# Mutating a minibinder against a Larsenimonas DUF1285 protein

The binder covered a patch of the DUF1285 domain-containing protein from Larsenimonas where a helix lies beside several strands and loops. This surface offered aromatic and aliphatic side chains interspersed with charged ones.

Target sequence: MLERIIAHLDGQPAAAIPPLMDWNPPLTGDMPLIIDHDGQWYHDGTLMTREPLRRLLATLMRRESDGEFYLVTPVEKLRIQVEDTPFYIMDATCRDEGWEVTTDVGDRFVLDDSYCLMLDDSDRPPTMPVRFGLTARVHRNVFYRWVDDAIFRETDSLTECGVMSQGIWQCLGRMVDGTS

Starting minibinder, 71 residues: NIREKMERQAEEFKKTGDIYMFAAAIKNLKQQGEDAEEVKEILEELVEEFGLEGNKEFQEEKEEILERLDQ

Computed backbone of the complex, before any changes:
Amino acid sequence: MLERIIAHLDGQPAAAIPPLMDWNPPLTGDMPLIIDHDGQWYHDGTLMTREPLRRLLATLMRRESDGEFYLVTPVEKLRIQVEDTPFYIMDATCRDEGWEVTTDVGDRFVLDDSYCLMLDDSDRPPTMPVRFGLTARVHRNVFYRWVDDAIFRETDSLTECGVMSQGIWQCLGRMVDGTS
Amino acid sequence: NIREKMERQAEEFKKTGDIYMFAAAIKNLKQQGEDAEEVKEILEELVEEFGLEGNKEFQEEKEEILERLDQ
Repeated sequence: MLERIIAHLDGQPAAAIPPLMDWNPPLTGDMPLIIDHDGQWYHDGTLMTREPLRRLLATLMRRESDGEFYLVTPVEKLRIQVEDTPFYIMDATCRDEGWEVTTDVGDRFVLDDSYCLMLDDSDRPPTMPVRFGLTARVHRNVFYRWVDDAIFRETDSLTECGVMSQGIWQCLGRMVDGTS
Repeated sequence: NIREKMERQAEEFKKTGDIYMFAAAIKNLKQQGEDAEEVKEILEELVEEFGLEGNKEFQEEKEEILERLDQ
């Protein structure tokens, strides 16, 4: 199963993202791939340690309207399991044009009004959209890096914490004001 | 006043489990000009007062928080 997916991609440029939304293949089964809540990839219960393989598989991933995650080729679609987010923001660097982030699968974005931090109702750092319904969780080290440069903005009952990128406010979170 | 602010944040952490917002709140105090050594001292007192010595998640992130107060 995994070998078949890899063979399909043989000879393609490693950095190319296929036109996945143009492909509408049948669901042919489940692939035993789990991305756990810490971002570790397991195939058949074995930790997948090869970064190039994870990067390659990440190019075939999409989340569909049923909320499930899939690896998609032109001829088949396989369900996978994702416990939290499929990707993680592992690095962030302040550039002239804003904060450039890097995912654990090699994507790079400058945070703006489209690639924007999103809060959810978890006790974890924010997420960010990547592609095809996929998101990336901000890694704790990146969160702390941003807190070092954070701007704190007070409202009547809340303080927002965030950074500016491309002139767009990137909210890291909200805390209860200690005075209320 | 600083101790009261930190106590409220510790109470919020006990309620929500959100260590990352606790860390951000501590950083906010430093940005407001509070003395880093005083903040560290109060943090250690609150660990004892709120029974956080055995909370592994909090203890791991506490070390990160303490390091960043020295920056």

The target's helix supplied R140, F143, Y144, V147 and D148, its strands supplied F152 and G173 through V176, and a loop added D123 through P125. The binder met them with helices 1, 2 and 4. Every structure and outcome here was computed, and none came from a binding experiment. Each round mutated the baseline, meaning the best binder so far, and was judged against it.

Round 1. M21→F replaced a helix 2 methionine that lay against the target's G173, R174 and M175. The variant ranked lower and was dropped. It could not be placed reliably on the target, so one can only infer that a rigid ring suited this strand less well than a flexible chain in the starting design.

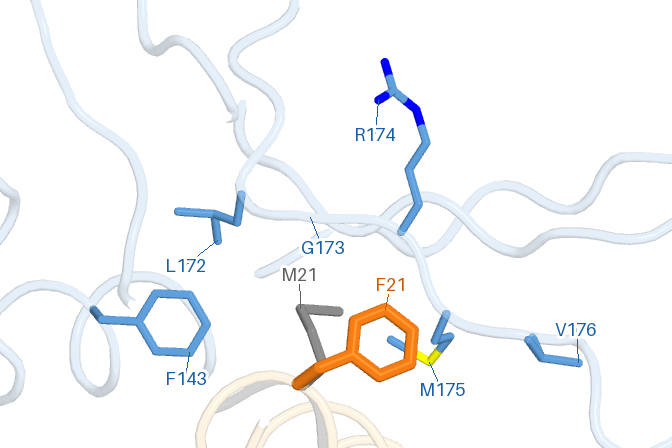
M21→F overlaid on the earlier pose near target G173, R174 and M175, with the old side chain gray, the new one orange and target residues blue. The close-ups each come from a single predicted structure, whose polar contacts are dashed; the text goes by what most predictions agree on, which may be fewer bonds.

Round 2. M21→F was paired with E61→F in helix 4, where the glutamate had formed a salt bridge with target R140 and a hydrogen bond with Y144. The pair scored far below the baseline. No dependable pose emerged, but phenylalanine can make neither polar bond, which probably added to the cost of M21→F.

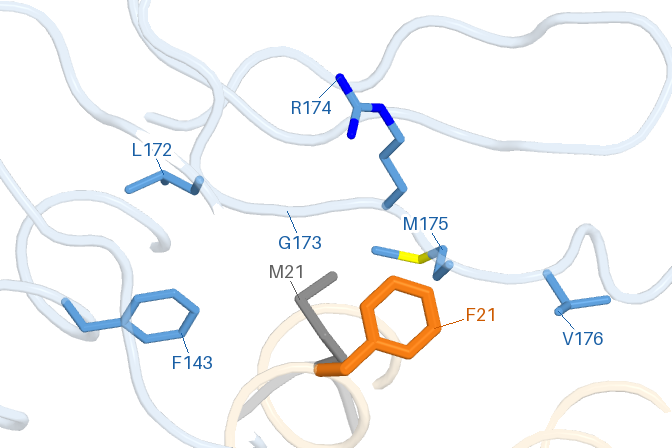
M21→F overlaid on the earlier pose, beside target F143 and L172 through V176.

Round 3. R8→Y changed a helix 1 arginine that rested on target G178. The mutation was predicted to impair binding. The variant's placement was uncertain, though removing a positive charge near the target's D177 may have mattered.

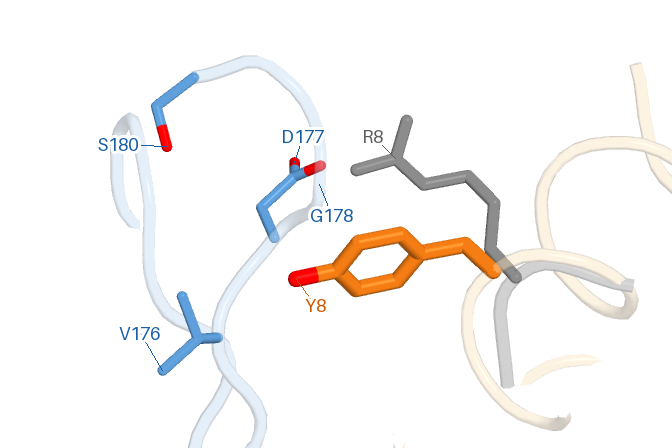
R8→Y near target V176, D177 and G178.

Round 4. Y20→R came with E61→D. The helix 2 tyrosine had nestled among target R124, P125, R140, F143 and Y144, while the glutamate held R140 and Y144. The variant ranked far lower. It had no trustworthy pose, and either repulsion from the target's arginines or the shorter reach of aspartate could have been responsible.

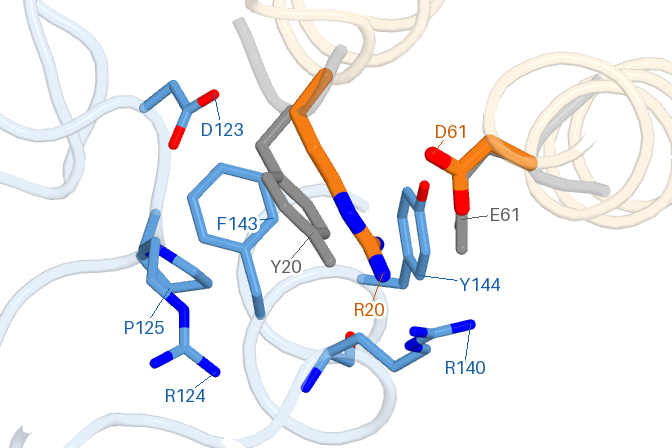
Y20→R and E61→D overlaid on the earlier pose, with target R124, P125, R140 and Y144.

Round 5. R68→K and Q71→F altered the binder's C-terminal end. The arginine had leaned on target Y144 and paired with D148, which the glutamine only grazed. By the model, this variant was far less likely to bind, and the starting design remained the baseline. Lysine keeps the charge but lacks arginine's flat, stackable tip, although without a clear pose neither mutation could be singled out.

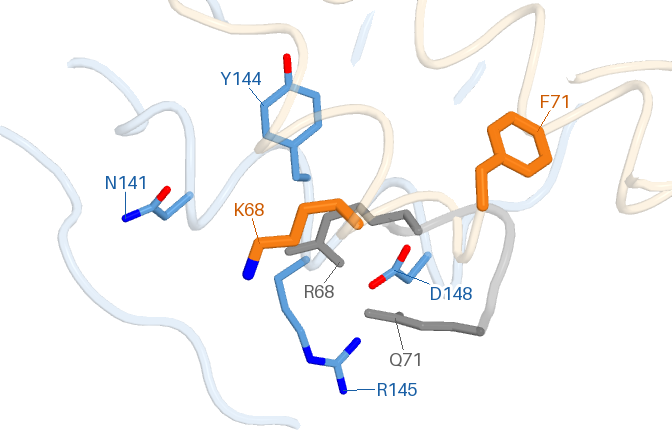
R68→K and Q71→F overlaid on the earlier pose, near target Y144, R145 and D148.

Round 6. A23→Y enlarged a helix 2 alanine that touched target Y144. It scored far above the baseline and was carried forward. The tyrosine lay against target Y144 and V147 and hydrogen-bonded to D148. Binder A25 and I65 also reached target M175 and Y144, respectively, while binder Q31 lost its hydrogen bond to the target backbone. The ring probably filled space along the target helix that alanine had left empty.

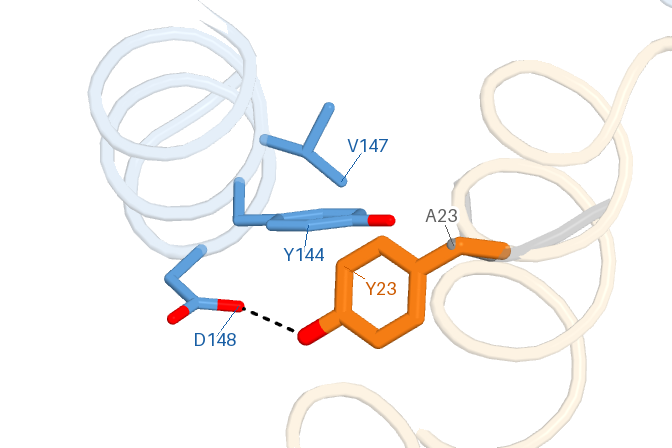
A23→Y with target Y144, V147 and D148.

Round 7. Y20→N and K27→V replaced the tyrosine between the target's loop and helix and a lysine that touched target V147 and paired with D148. The variant ranked far lower. Asparagine bonded to the target's D123 backbone but gave up R124, R140 and Y144, and valine touched V147 and F152 with no salt bridge. Lost aromatic packing and lost charge pairing may both have contributed.

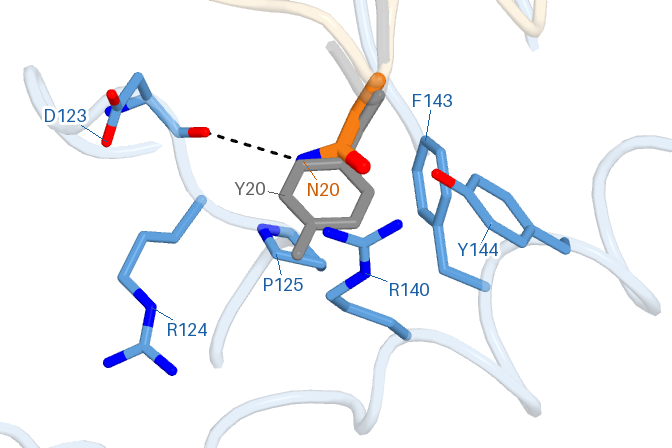
Y20→N among target D123, R124, P125, R140, F143 and Y144.

Round 8. Q9→I in helix 1 accompanied E60→D in helix 4. The glutamine had hydrogen-bonded to the backbone of target V176, and the glutamate had no consistent partner on the target. The pair was predicted to improve binding, and both entered the baseline. Neither new residue made lasting contact with the target, although binder M21 gained target F143, so the contacts left this result largely unexplained.

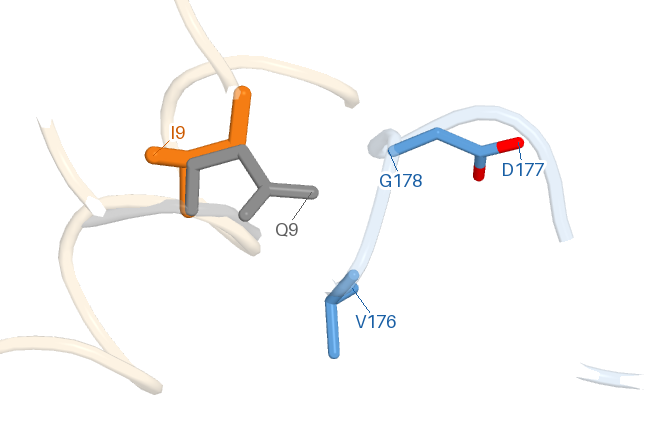
Q9→I near target V176, D177 and G178.

Round 9. Q31→K changed a helix 2 glutamine lying on target F152. It ranked about level with the baseline and was not kept. Lysine retained F152 and added hydrogen bonds to the target backbone at D148 and A150, perhaps gaining little because such bonds must compete with water.

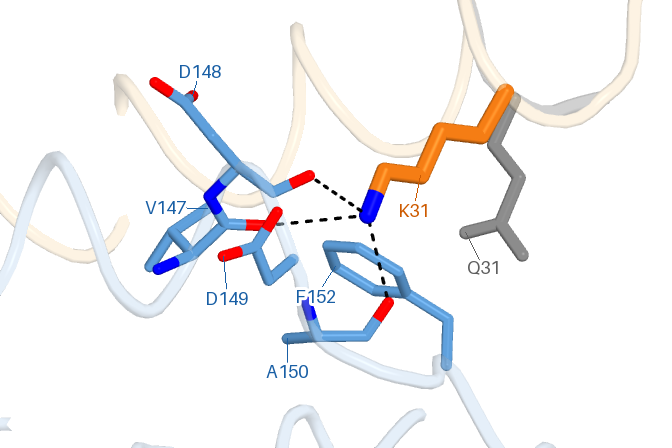
Q31→K beside target D148, A150 and F152.

Round 10. E12→H replaced a helix 1 glutamate that by then had no stable hold on the target. The variant ranked higher and became the baseline. The histidine and binder I9 both settled against target M175, binder R8 paired with target D177, and binder M21 traded target F143 for C161. Better coverage of the strand plausibly outweighed the losses, which included the hydrogen bond from binder Y23 to target D148.

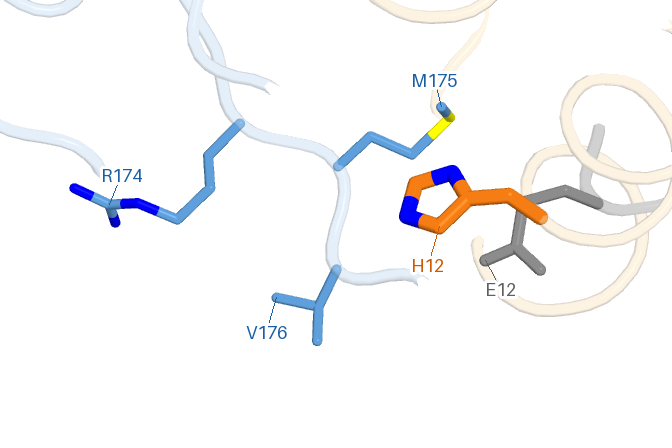
E12→H with target R174, M175 and V176.

Round 11. N28→R lengthened a helix 2 residue that touched target F152 and hydrogen-bonded to E154. Predicted binding was about unchanged, so asparagine stayed. Arginine formed a salt bridge with E154, but binder R8 lost its bridge to target D177 and binder I9 left target M175, possibly cancelling the gain.

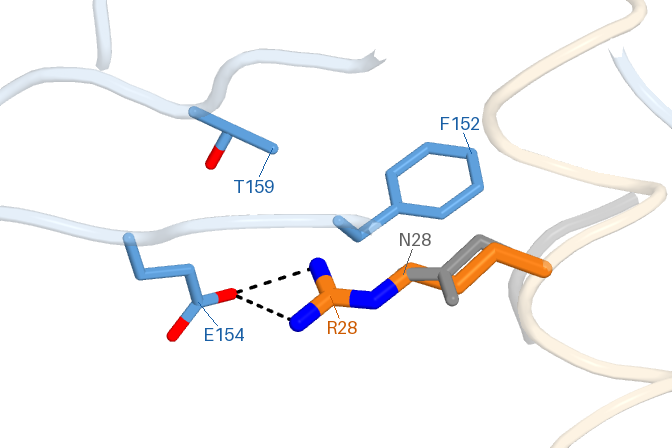
N28→R near target F152, E154 and T159.

Round 12. Y20→H put a smaller ring where tyrosine had spanned target R124, P125, R140, F143 and Y144. It scored far below the baseline. Histidine bonded to the target's D123 backbone but no longer reached R124 or R140, and binder R8 and I65 lost interactions too. This single mutation suggested that the site needed tyrosine's full bulk, consistent with the arginine and asparagine variants.

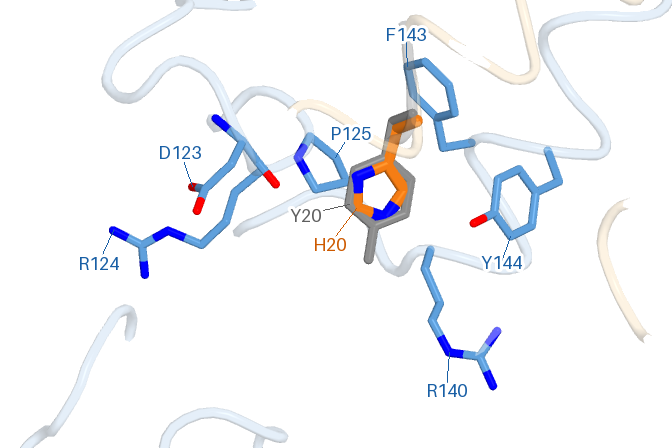
Y20→H among target D123, R124, P125, R140, F143 and Y144.

Round 13. K15→R was combined with M21→F. The helix 1 lysine had made no persistent target contact, whereas the methionine covered target C161 and G173 through M175. The pair scored about the same as the baseline and was set aside. Arginine only brushed target V176, and phenylalanine exchanged C161 for F152. The ring seemed better tolerated than in round 1, owing either to the altered baseline or to its companion mutation.

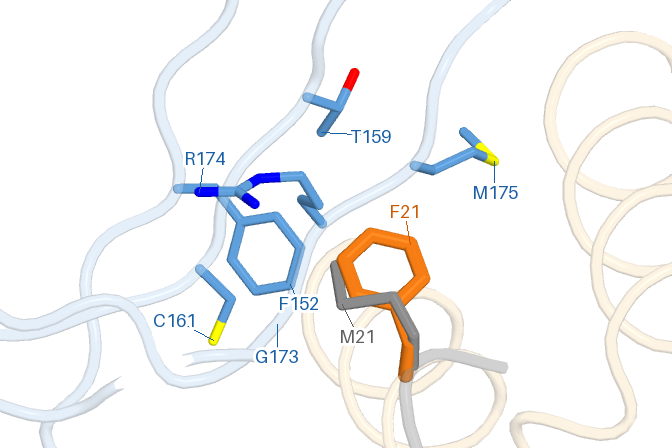
M21→F with target F152, C161 and G173 through M175.

Round 14. E61→D and E64→N shortened neighbouring helix 4 side chains, the first bonded to target R140 and Y144 and the second resting on Y144. The model judged the variant less likely to bind. Aspartate preserved the polar bonds, but asparagine scarcely reached target N141 and Y144, and binder R8 lost its salt bridge. Thinner packing at position 64 was one possible cause, though the mutations were not separated.

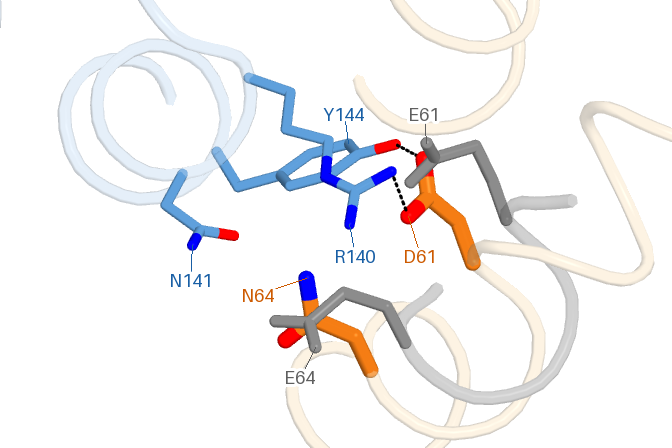
E61→D and E64→N beside target R140, N141 and Y144.

Round 15. E64→D shortened the same glutamate on target Y144 while keeping its charge. It ranked alongside the baseline and was not adopted. Aspartate left Y144 for a salt bridge with target R140, which may have repaid the lost packing in a way that neutral asparagine could not.

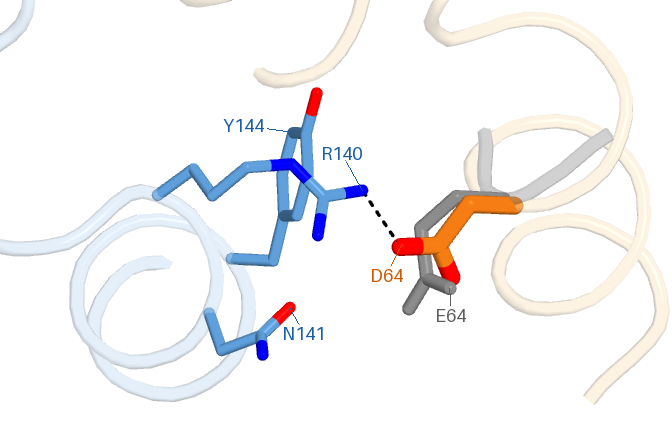
E64→D beside target R140, N141 and Y144.

Round 16. A24→M enlarged a helix 2 alanine tucked against target F143, V147 and F152. The mutation was predicted to impair binding. Methionine reached target C161 and G173, but the binder shifted, and its R8, I9 and H12 lost interactions with target D177 and M175. Unlike position 23, this site apparently had little room to spare.

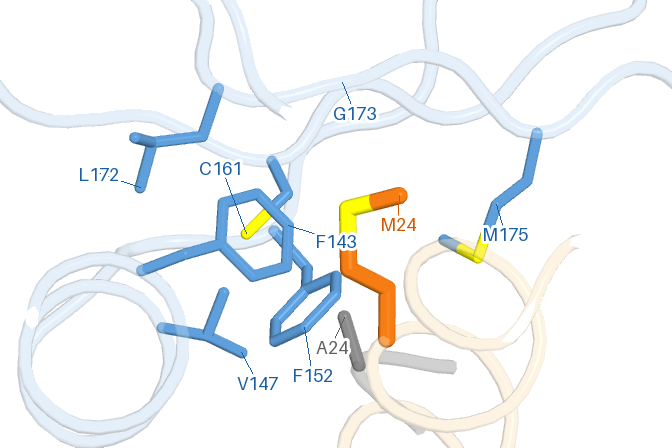
A24→M among target F143, V147, F152, C161 and G173.

Round 17. M21→F and K27→L replaced the methionine on the target's strands and the lysine that touched target V147 and paired with D148. The variant ranked lower. Phenylalanine kept the methionine's contacts and added target F152, but leucine had no regular partner, and binder E64 and I65 came away from target Y144. Comparison with round 13 pointed to the lost lysine as the likelier cause, without proving it.

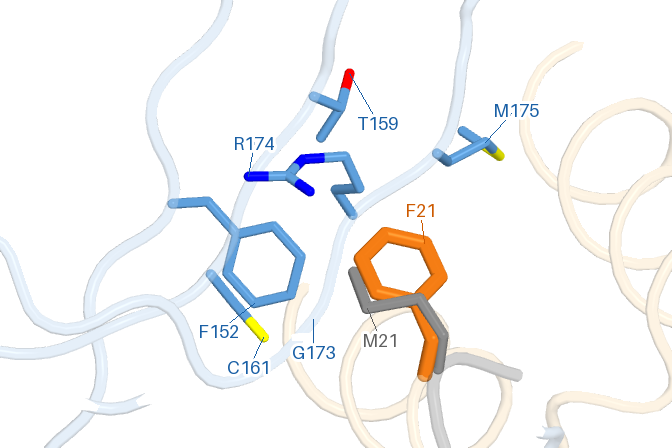
M21→F near target F152, C161, R174 and M175.

Round 18. M21→V put a short, branched side chain where methionine had stretched over target C161, G173, R174 and M175. It scored far below the baseline. Valine retained only R174 and M175, and binder A24 lost target F143 and F152. Insufficient reach was the likely reason, perhaps compounded by valine's weaker tendency to form helices.

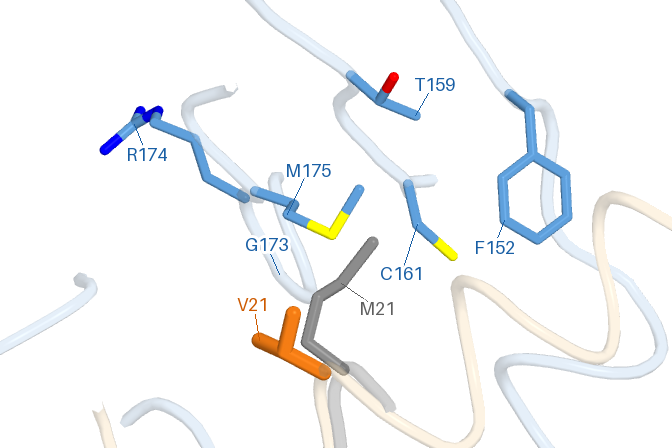
M21→V with target C161, G173, R174 and M175.

The best design was the baseline from round 10, carrying Q9→I, E12→H, A23→Y and E60→D. It ranked far higher than the start, and its interface was predicted with confidence.

Final sequence: NIREKMERIAEHFKKTGDIYMFYAAIKNLKQQGEDAEEVKEILEELVEEFGLEGNKEFQDEKEEILERLDQ

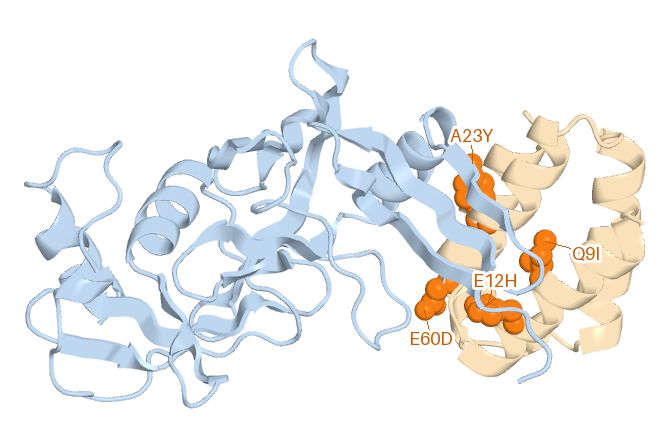
The final complex, with the target pale blue, the binder pale orange and side chains that differ from the start as orange spheres.

Against this target, the predictions favored an interface built around binder helix 2. It needed tyrosine at 20 between the target's loop and helix, tyrosine at 23 over target Y144 and V147, a long hydrophobic chain at 21 on the strands, a small residue at 24, and probably lysine at 27 facing target D148. On helix 1, they favored histidine at 12 against target M175, with isoleucine at 9 alongside, and arginine at 8 near target D177. On helix 4, mostly paired mutations supported an acid at 61 for target R140, an acid at 64, and arginine at 68 on target Y144. The predictions disfavored shrinking 20 or 21, crowding 24, and exchanging the charged contacts for uncharged ones, while extra polar bonds from 28 or 31 brought no clear gain.